Biochemist: A leucine at the very end of the target's chain forms part of this site. The target is the UPF0102 protein SAMN05192585_1197 from Eubacteriales, or possibly one domain of it.

Target: MRETGNKGEGYAAEYLKNNGYNTLARNYSSRYGEVDIIASKDEFIVFVEVKTRNSRCAYSPREAVDIAKMRKITKTALCYLQEHPSTLQPRFDVIEIVTKANEPFSVLSCDHIINAFDSVL

Starting nanobody: QVQLQESGGGLVQAGGSLRLSCAASGRIDDVLVMGWFRQAPGKEREFVAAVITFIGNTYNADSVKGRFTISRDNAKNTVSLQMNSLKPEDTAVYYCAATRLLSFRLKSFRYWGQGTQVTVSS

The predicted pose of the binder on its target:
Amino acid sequence: MRETGNKGEGYAAEYLKNNGYNTLARNYSSRYGEVDIIASKDEFIVFVEVKTRNSRCAYSPREAVDIAKMRKITKTALCYLQEHPSTLQPRFDVIEIVTKANEPFSVLSCDHIINAFDSVL
Amino acid sequence: QVQLQESGGGLVQAGGSLRLSCAASGRIDDVLVMGWFRQAPGKEREFVAAVITFIGNTYNADSVKGRFTISRDNAKNTVSLQMNSLKPEDTAVYYCAATRLLSFRLKSFRYWGQGTQVTVSS
């Protein structure tokens, strides 16, 4: 799953670029956690969580980012903004990628959820 | 749950200075952004400046960059707006505002002061 997750993040980064986003960072880490993609478009600076799953592993309903993960992303976003000041409006998005169960890596769907969650401390 | 009290407004000549203050009280531990908005007669309320309380970073609207400086005193839970080189177009009611969201957009702010009038004469 780590290689599939890496390919999913790459796919999501290209998806954002093709939709007019400017990539500012990938896999940005802090002592609190990490943010998969940081990007900008228009008046927004966007902290993106990428979720990749294959079609066989999707036996249950789509799972939201849990509160613990939201806190880690929020704290990491604050670290980024302290190190890289920005005048843009912060926003938290999720990109969910569903892949075919049978290799090789093949995307069935890519769902970009804008404003997927609010910051949580 | 959050109470905001502005002070420092008044009448000043163009080119002059004023300092606004905003005291915050109540349940303020998780306030992420404090800032200032202003509303001139007949116009919509607009962003002026903000501080992200947790990290101290500050942000200014383009129209006031280089003239206005927002600052925060953690010990007194106050946010101040130093306004220099004032122009007649800065005339407005200035509102202190706070939100628990990491956002500078007007609609994200839930807590507001009563406002303080700033009048800049030519």
């Amino acid at each position: 799953m780590r290689e599939t997750g890496n390919k999913g993040e790459g796919y999501a980064a290209e998806y954002l670029k093709n939709n007019g986003y400017n990539t500012l960072a990938r896999n940005y880490s802090s002592r609190y956690g990490e943010v998969d993609i940081i990007a900008s478009k228009d008046e927004f600076i966007v902290f993106v969580e990428v979720k990749t799953r294959n079609s066989r592993c999707a036996y249950s309903p789509r799972e939201a980012v849990d509160i613990a993960k939201m806190r880690k992303i929020t704290k990491t976003a604050l670290c980024y903004l302290q190190e890289h000041p920005s005048t843009l409006q912060p926003r938290f998005d999720v990109i969910e990628i569903v892949t075919k169960a049978n290799e090789p890596f093949s995307v069935l769907s890519c769902d970009h959820i804008i404003n997927a969650f609010d910051s949580v401390l | 749950q959050v109470q905001l009290q502005e002070s420092g407004g008044g009448l000043v000549q163009a080119g002059g200075s004023l300092r606004l203050s905003c005291a915050a009280s109540g349940r303020i531990d998780d306030v992420l952004v404090m800032g200032w908005f202003r509303q001139a007669p007949g116009k919509e309320r607009e962003f002026v400046a903000a501080v992200i309380t947790f990290i101290g970073n500050t942000y200014n609207a383009d129209s006031v960059k280089g003239r206005f400086t927002i600052s925060r005193d953690n010990a007194k839970n106050t946010v101040s707006l130093q306004m220099n080189s004032l122009k007649p177009e800065d005339t407005a009611v200035y509102y202190c505002a706070a939100t628990r969201l990491l956002s500078f957009r007007l609609k994200s702010f839930r807590y507001w002061g009563q406002g303080t009038q700033v009048t800049v004469s030519s």

How does the nanobody sit?

Structural biologist: Numbering each chain sequentially, its CDR1 meets that leucine, L121. CDR2 lies against target L81, Q82 and T87, while CDR3 reaches L78, Q89, P90, F92, D118 and S119. All structures and binding outcomes here are computed, with no measurements behind them.

Biochemist: Call the best design so far the parent. Were the binder to carry L101G, how would it fare?

Structural biologist: Likely better than the parent. This CDR3 leucine rests against target D118, whereas glycine only grazes S119, and binder R105 gains contact with target N115. A branched hydrocarbon may be a poor neighbor for aspartate, or glycine may let the loop settle. L101G carries forward.

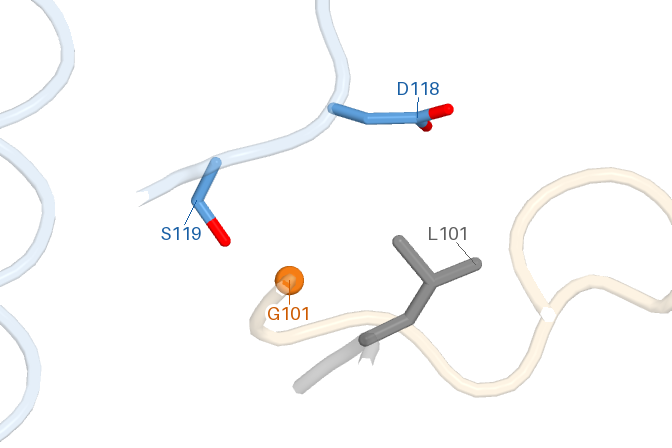
L101G beside target D118 and S119, with old side chains gray, new ones orange and target residues blue. Dashes in these pictures mark polar contacts in a single prediction; some don't hold up in repeat predictions, and the text doesn't count them.

Biochemist: Would Y59F+F104T hurt the grip?

Structural biologist: No, predicted binding holds steady. In CDR2, F59 keeps tyrosine's contacts with target T87 and L88 and adds Q89 and P90. In CDR3, T104 gives up phenylalanine's contact with P90 but hydrogen-bonds to Q89. Gains and losses may cancel, and the parent stays.

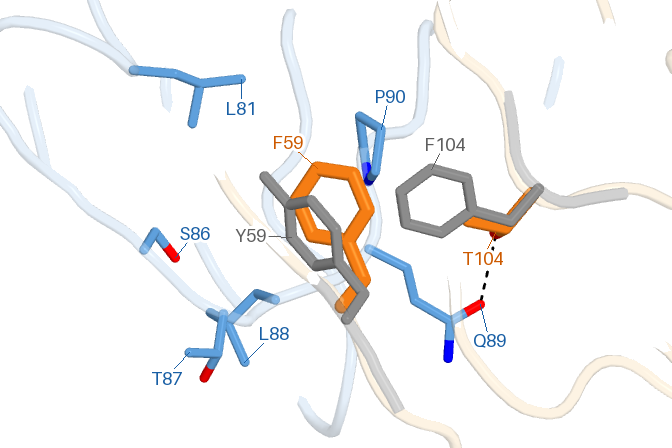
Y59F+F104T along target T87, L88, Q89 and P90.

Biochemist: Would L32I+R100E+F104L be worth keeping?

Structural biologist: No, computed binding declines. In CDR1, L32 bridges target L78 and L121, but isoleucine hardly reaches even L121, which binder F54 also lets go. E100 in CDR3 stays peripheral, L104 retains target Q89 and P90, and binder Y59 gains both. Looser hydrophobic cover on L121 is a possible cause.

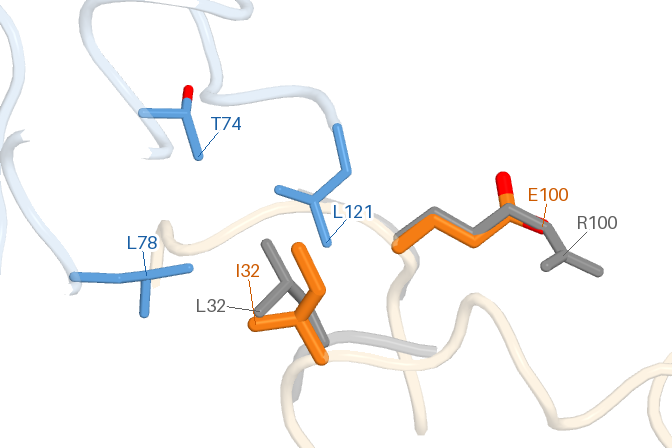
L32I and R100E near target T74, L78 and L121.

Biochemist: How would F104L alone fare?

Structural biologist: Likely worse than the parent. Leucine keeps target Q89 but loses P90. Aromatic rings sit well against proline, so this round may be missing that fit, with no new hydrogen bond to compensate.

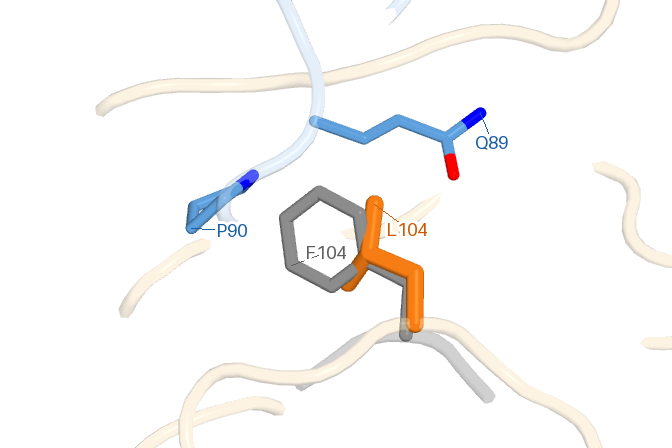
F104L next to target Q89 and P90.

Biochemist: Would F54R+R100E+G101M weaken binding?

Structural biologist: No, it is predicted to improve it. R54 in CDR2 takes over phenylalanine's contact with target L121, E100 skims the target's tail much as arginine does, and flexible M101 reaches D118. Binder L102 gains target T74 and a backbone-to-backbone hydrogen bond with S119. That firmer seating may explain the gain, though no single mutation can be credited. All three enter the parent.

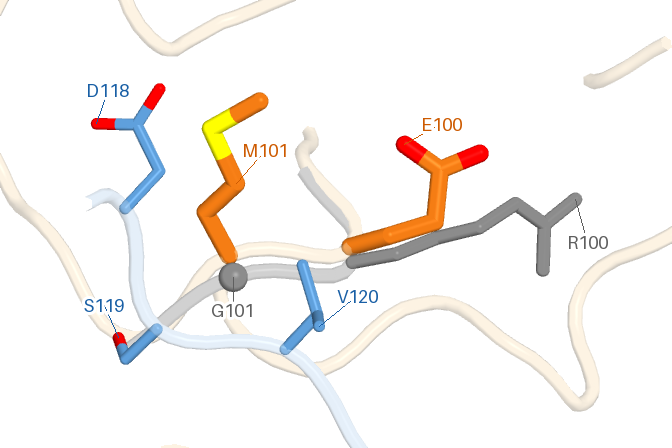
R100E and G101M beside target D118, S119 and V120.

Biochemist: If I52V+N57M were adopted, would it pay off?

Structural biologist: No, modelled binding drops. Shortening I52 in CDR2 removes a light touch on target L81. Methionine lies against L81 and S86 but cannot replace N57's hydrogen bond to the L81 backbone. Binder L102 also loses its two new contacts, and a hydrogen bond gained between binder Y59 and target Q89 apparently cannot make up the difference.

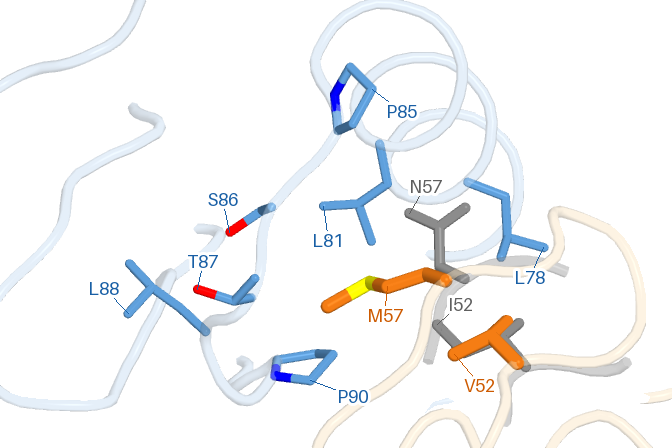
I52V+N57M near target L78, L81, P85 and S86.

Biochemist: Were the binder to carry Y59R+M101D+F104K, how would it compare?

Structural biologist: Likely far worse, and in a different pose. R59 leaves target T87 and L88 to hydrogen-bond with the V120 and L121 backbone. D101 trades D118 for a salt bridge with R71, and K104 moves from Q89 and P90 to D118 and S119. Three new charges, two replacing aromatic rings, probably unseat the original packing.

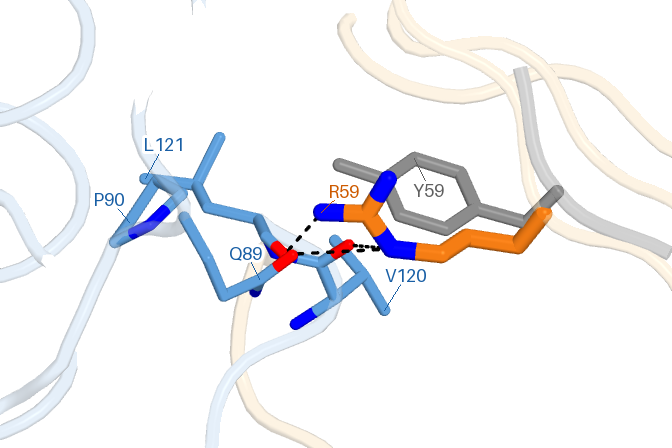
Y59R with target Q89, P90, V120 and L121, the old binder laid onto the new pose.

Biochemist: Would L32F hurt the grip?

Structural biologist: Yes, predicted binding is far weaker. The ring keeps target L78 and L121 and adds T74, but binder L102 loses T74, L78 and its backbone-to-backbone bond with S119. The bulkier residue seems to crowd out its neighbor.

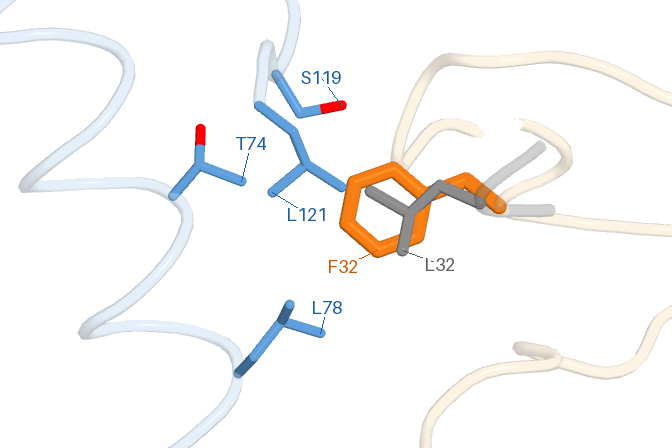
L32F among target T74, L78, S119 and L121.

Biochemist: Would L102I be worth keeping?

Structural biologist: No, binding is expected to decline. Isoleucine still contacts target T74, L78, P90 and F92, but only one of the two hydrogen bonds to S119 survives, and the backbone-to-backbone one goes. Binder L32 also loses L78. Branching close to the main chain may disturb the loop's fit.

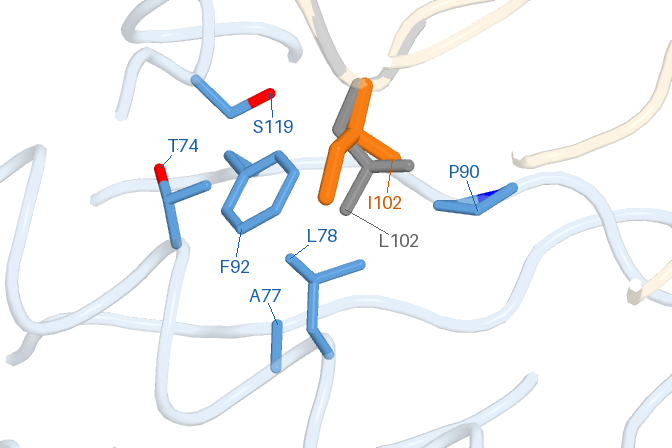
L102I against target T74, L78, P90, F92 and S119.

Biochemist: How would a binder with F104L+K107S fare?

Structural biologist: Likely better than the parent. L104 keeps target Q89 and loses P90, which binder Y59 picks up, while binder L32 loses L78. Position 107 in CDR3 has no lasting target contact as lysine or serine. F104L alone is unfavorable in an earlier parent, so K107S or the changed background may matter; the contacts don't settle it. Both carry forward.

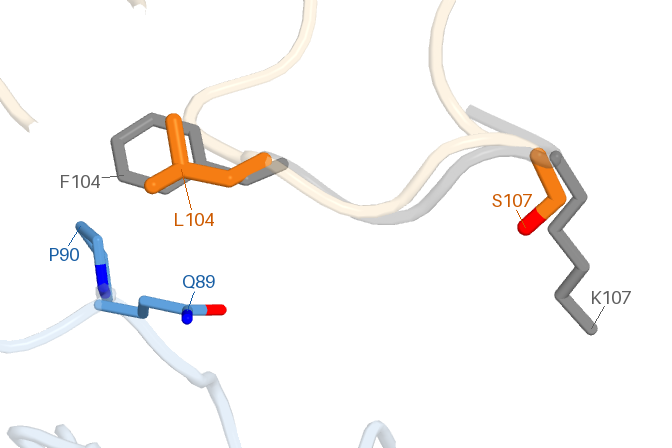
F104L+K107S, with target Q89 and P90.

Biochemist: Would L32I+S103T+F109Y weaken binding?

Structural biologist: Yes, the prediction is weaker. I32 retains target L121, T103 in CDR3 loses serine's faint contact with S119, and position 109 has no stable target contact either way. These small differences leave the decline largely unexplained.

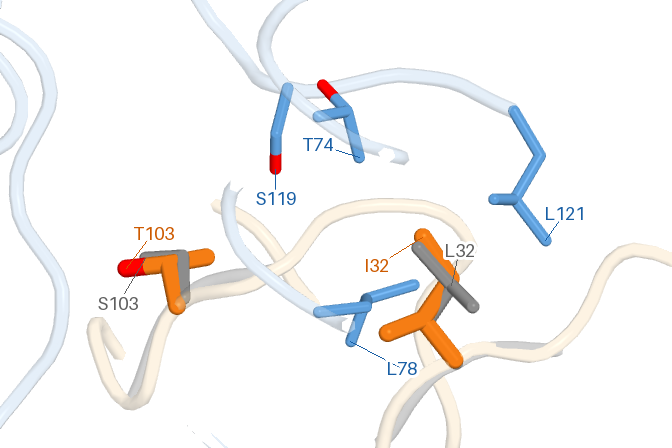
L32I and S103T near target T74, L78, S119 and L121.

Biochemist: If I28T+L32I+F109Y were adopted, would it help?

Structural biologist: No, computed binding falls. Position 32 still meets target L121, and neither 28 in CDR1 nor 109 engages the target steadily, before or after. An effect on loop shape is conceivable, but the contacts offer no reason.

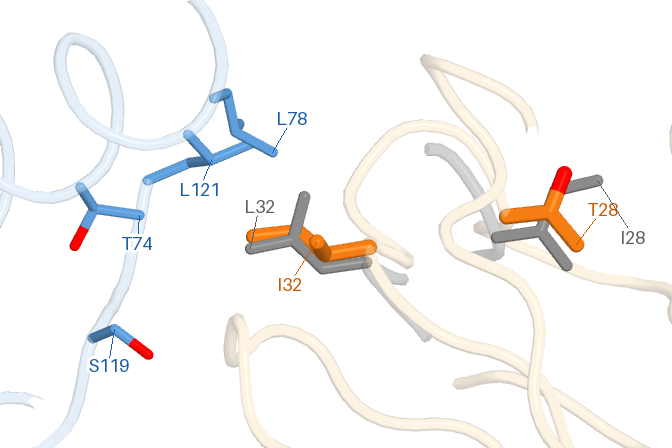
L32I and I28T, with target T74, L78, S119 and L121.

Biochemist: Were the binder to carry R54K+I55L+N57P, how would it do?

Structural biologist: Likely far worse, with no reliable pose. In the parent, R54 meets target L121, I55 rests on L81 and Q82, and N57 now just brushes L81, P85 and S86. Proline restricts the backbone and might distort CDR2, but any of the three could contribute.

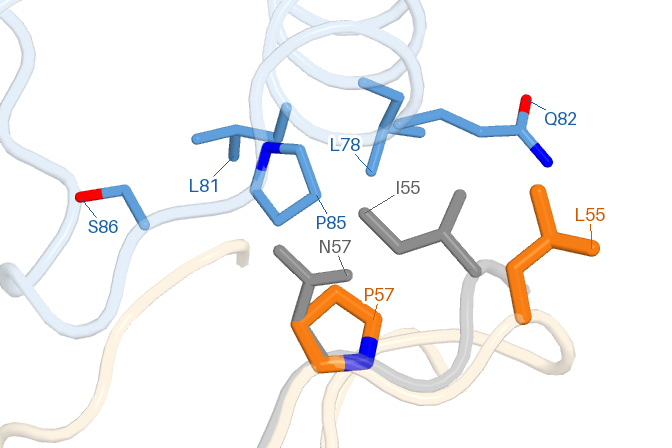
N57P and I55L near target L81, Q82, P85 and S86, the variant laid onto the earlier design's pose.

Biochemist: Would Y59D+E100Y hurt the grip?

Structural biologist: Yes, severely in the prediction, and its placement is too uncertain to assign contacts. The parent's Y59 covers target T87, L88 and P90, while E100 only skims S119 and V120. A short, charged aspartate would suit that largely nonpolar patch poorly, though the bulk of Y100 may also matter.

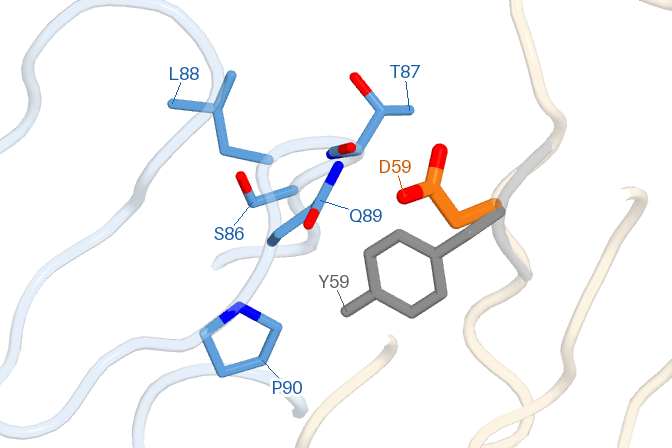
Y59D by target T87, L88, Q89 and P90, the variant laid onto the earlier design's pose.

Biochemist: Would L32I+S103T be worth keeping?

Structural biologist: No, modelled binding declines, even though binder R105 gains a salt bridge with target D118. I32 keeps L121, and T103 again loses the touch on S119. Both mutations add branching near the backbone, which may strain the loops, but neither is isolated.

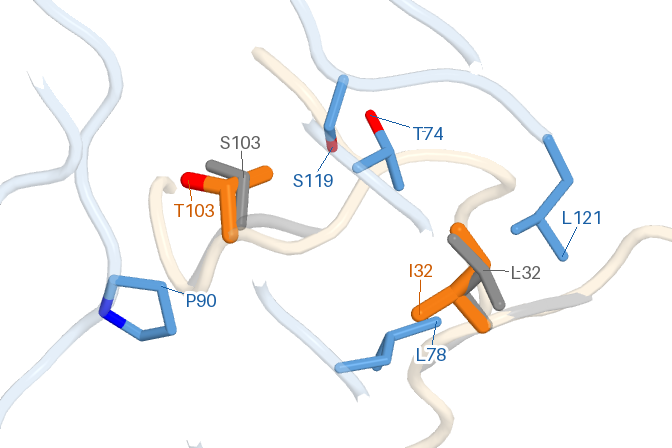
L32I+S103T near target L78, P90, S119 and L121.

Biochemist: How would F109Y alone fare?

Structural biologist: Likely worse than the parent. Neither ring makes a lasting target contact, so the interface doesn't explain it. The added hydroxyl might disturb how CDR3 folds against the nanobody.

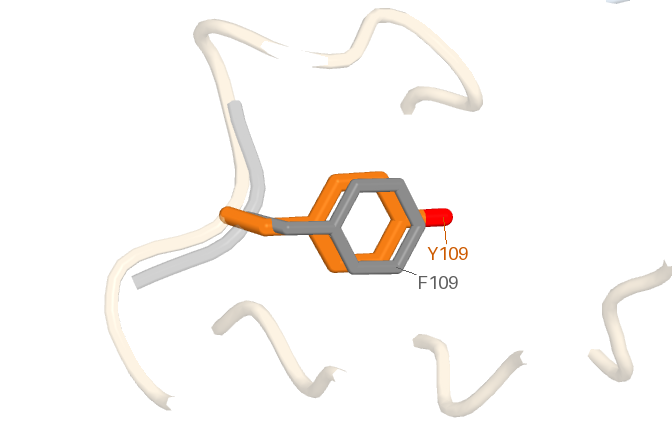
F109Y, with no target residue close enough to draw.

Biochemist: Which design comes out best overall?

Structural biologist: The one from round ten, carrying F54R+R100E+L101M+F104L+K107S relative to the start. It is predicted to bind far better than the starting nanobody, with a confidently modelled interface.

Final design: QVQLQESGGGLVQAGGSLRLSCAASGRIDDVLVMGWFRQAPGKEREFVAAVITRIGNTYNADSVKGRFTISRDNAKNTVSLQMNSLKPEDTAVYYCAATEMLSLRLSSFRYWGQGTQVTVSS

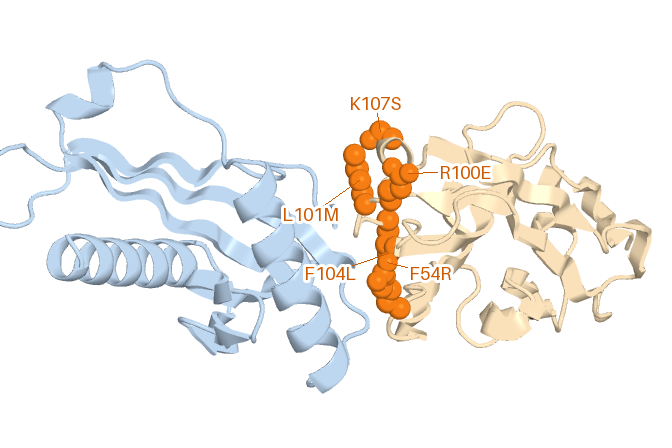
The final complex, target pale blue and binder pale orange, with side chains that differ from the start as orange spheres.

Biochemist: So what does this target want from a binder?

Structural biologist: The predictions favor leucine at binder position 102, nestled against target L78, P90 and F92, with its backbone bonded to S119. They favor leucine at 32 on target L121, since phenylalanine and every variant containing isoleucine there fare worse. They also support an aromatic ring at 59 over target T87, L88 and P90, and retaining I55 against L81 and Q82.

Around that core, the best design sets the long side chains of R54, M101 and R105 against target L121, D118 and N115, respectively. Position 104 wants an uncharged partner for target Q89, with the choice depending on context. The predictions argue against added bulk at 32, extra branching near the backbone at 102, tyrosine at 109, and combinations that put charge at 59 or replace N57. A new contact or salt bridge does not by itself mean better predicted binding, especially when L102 loses its seating.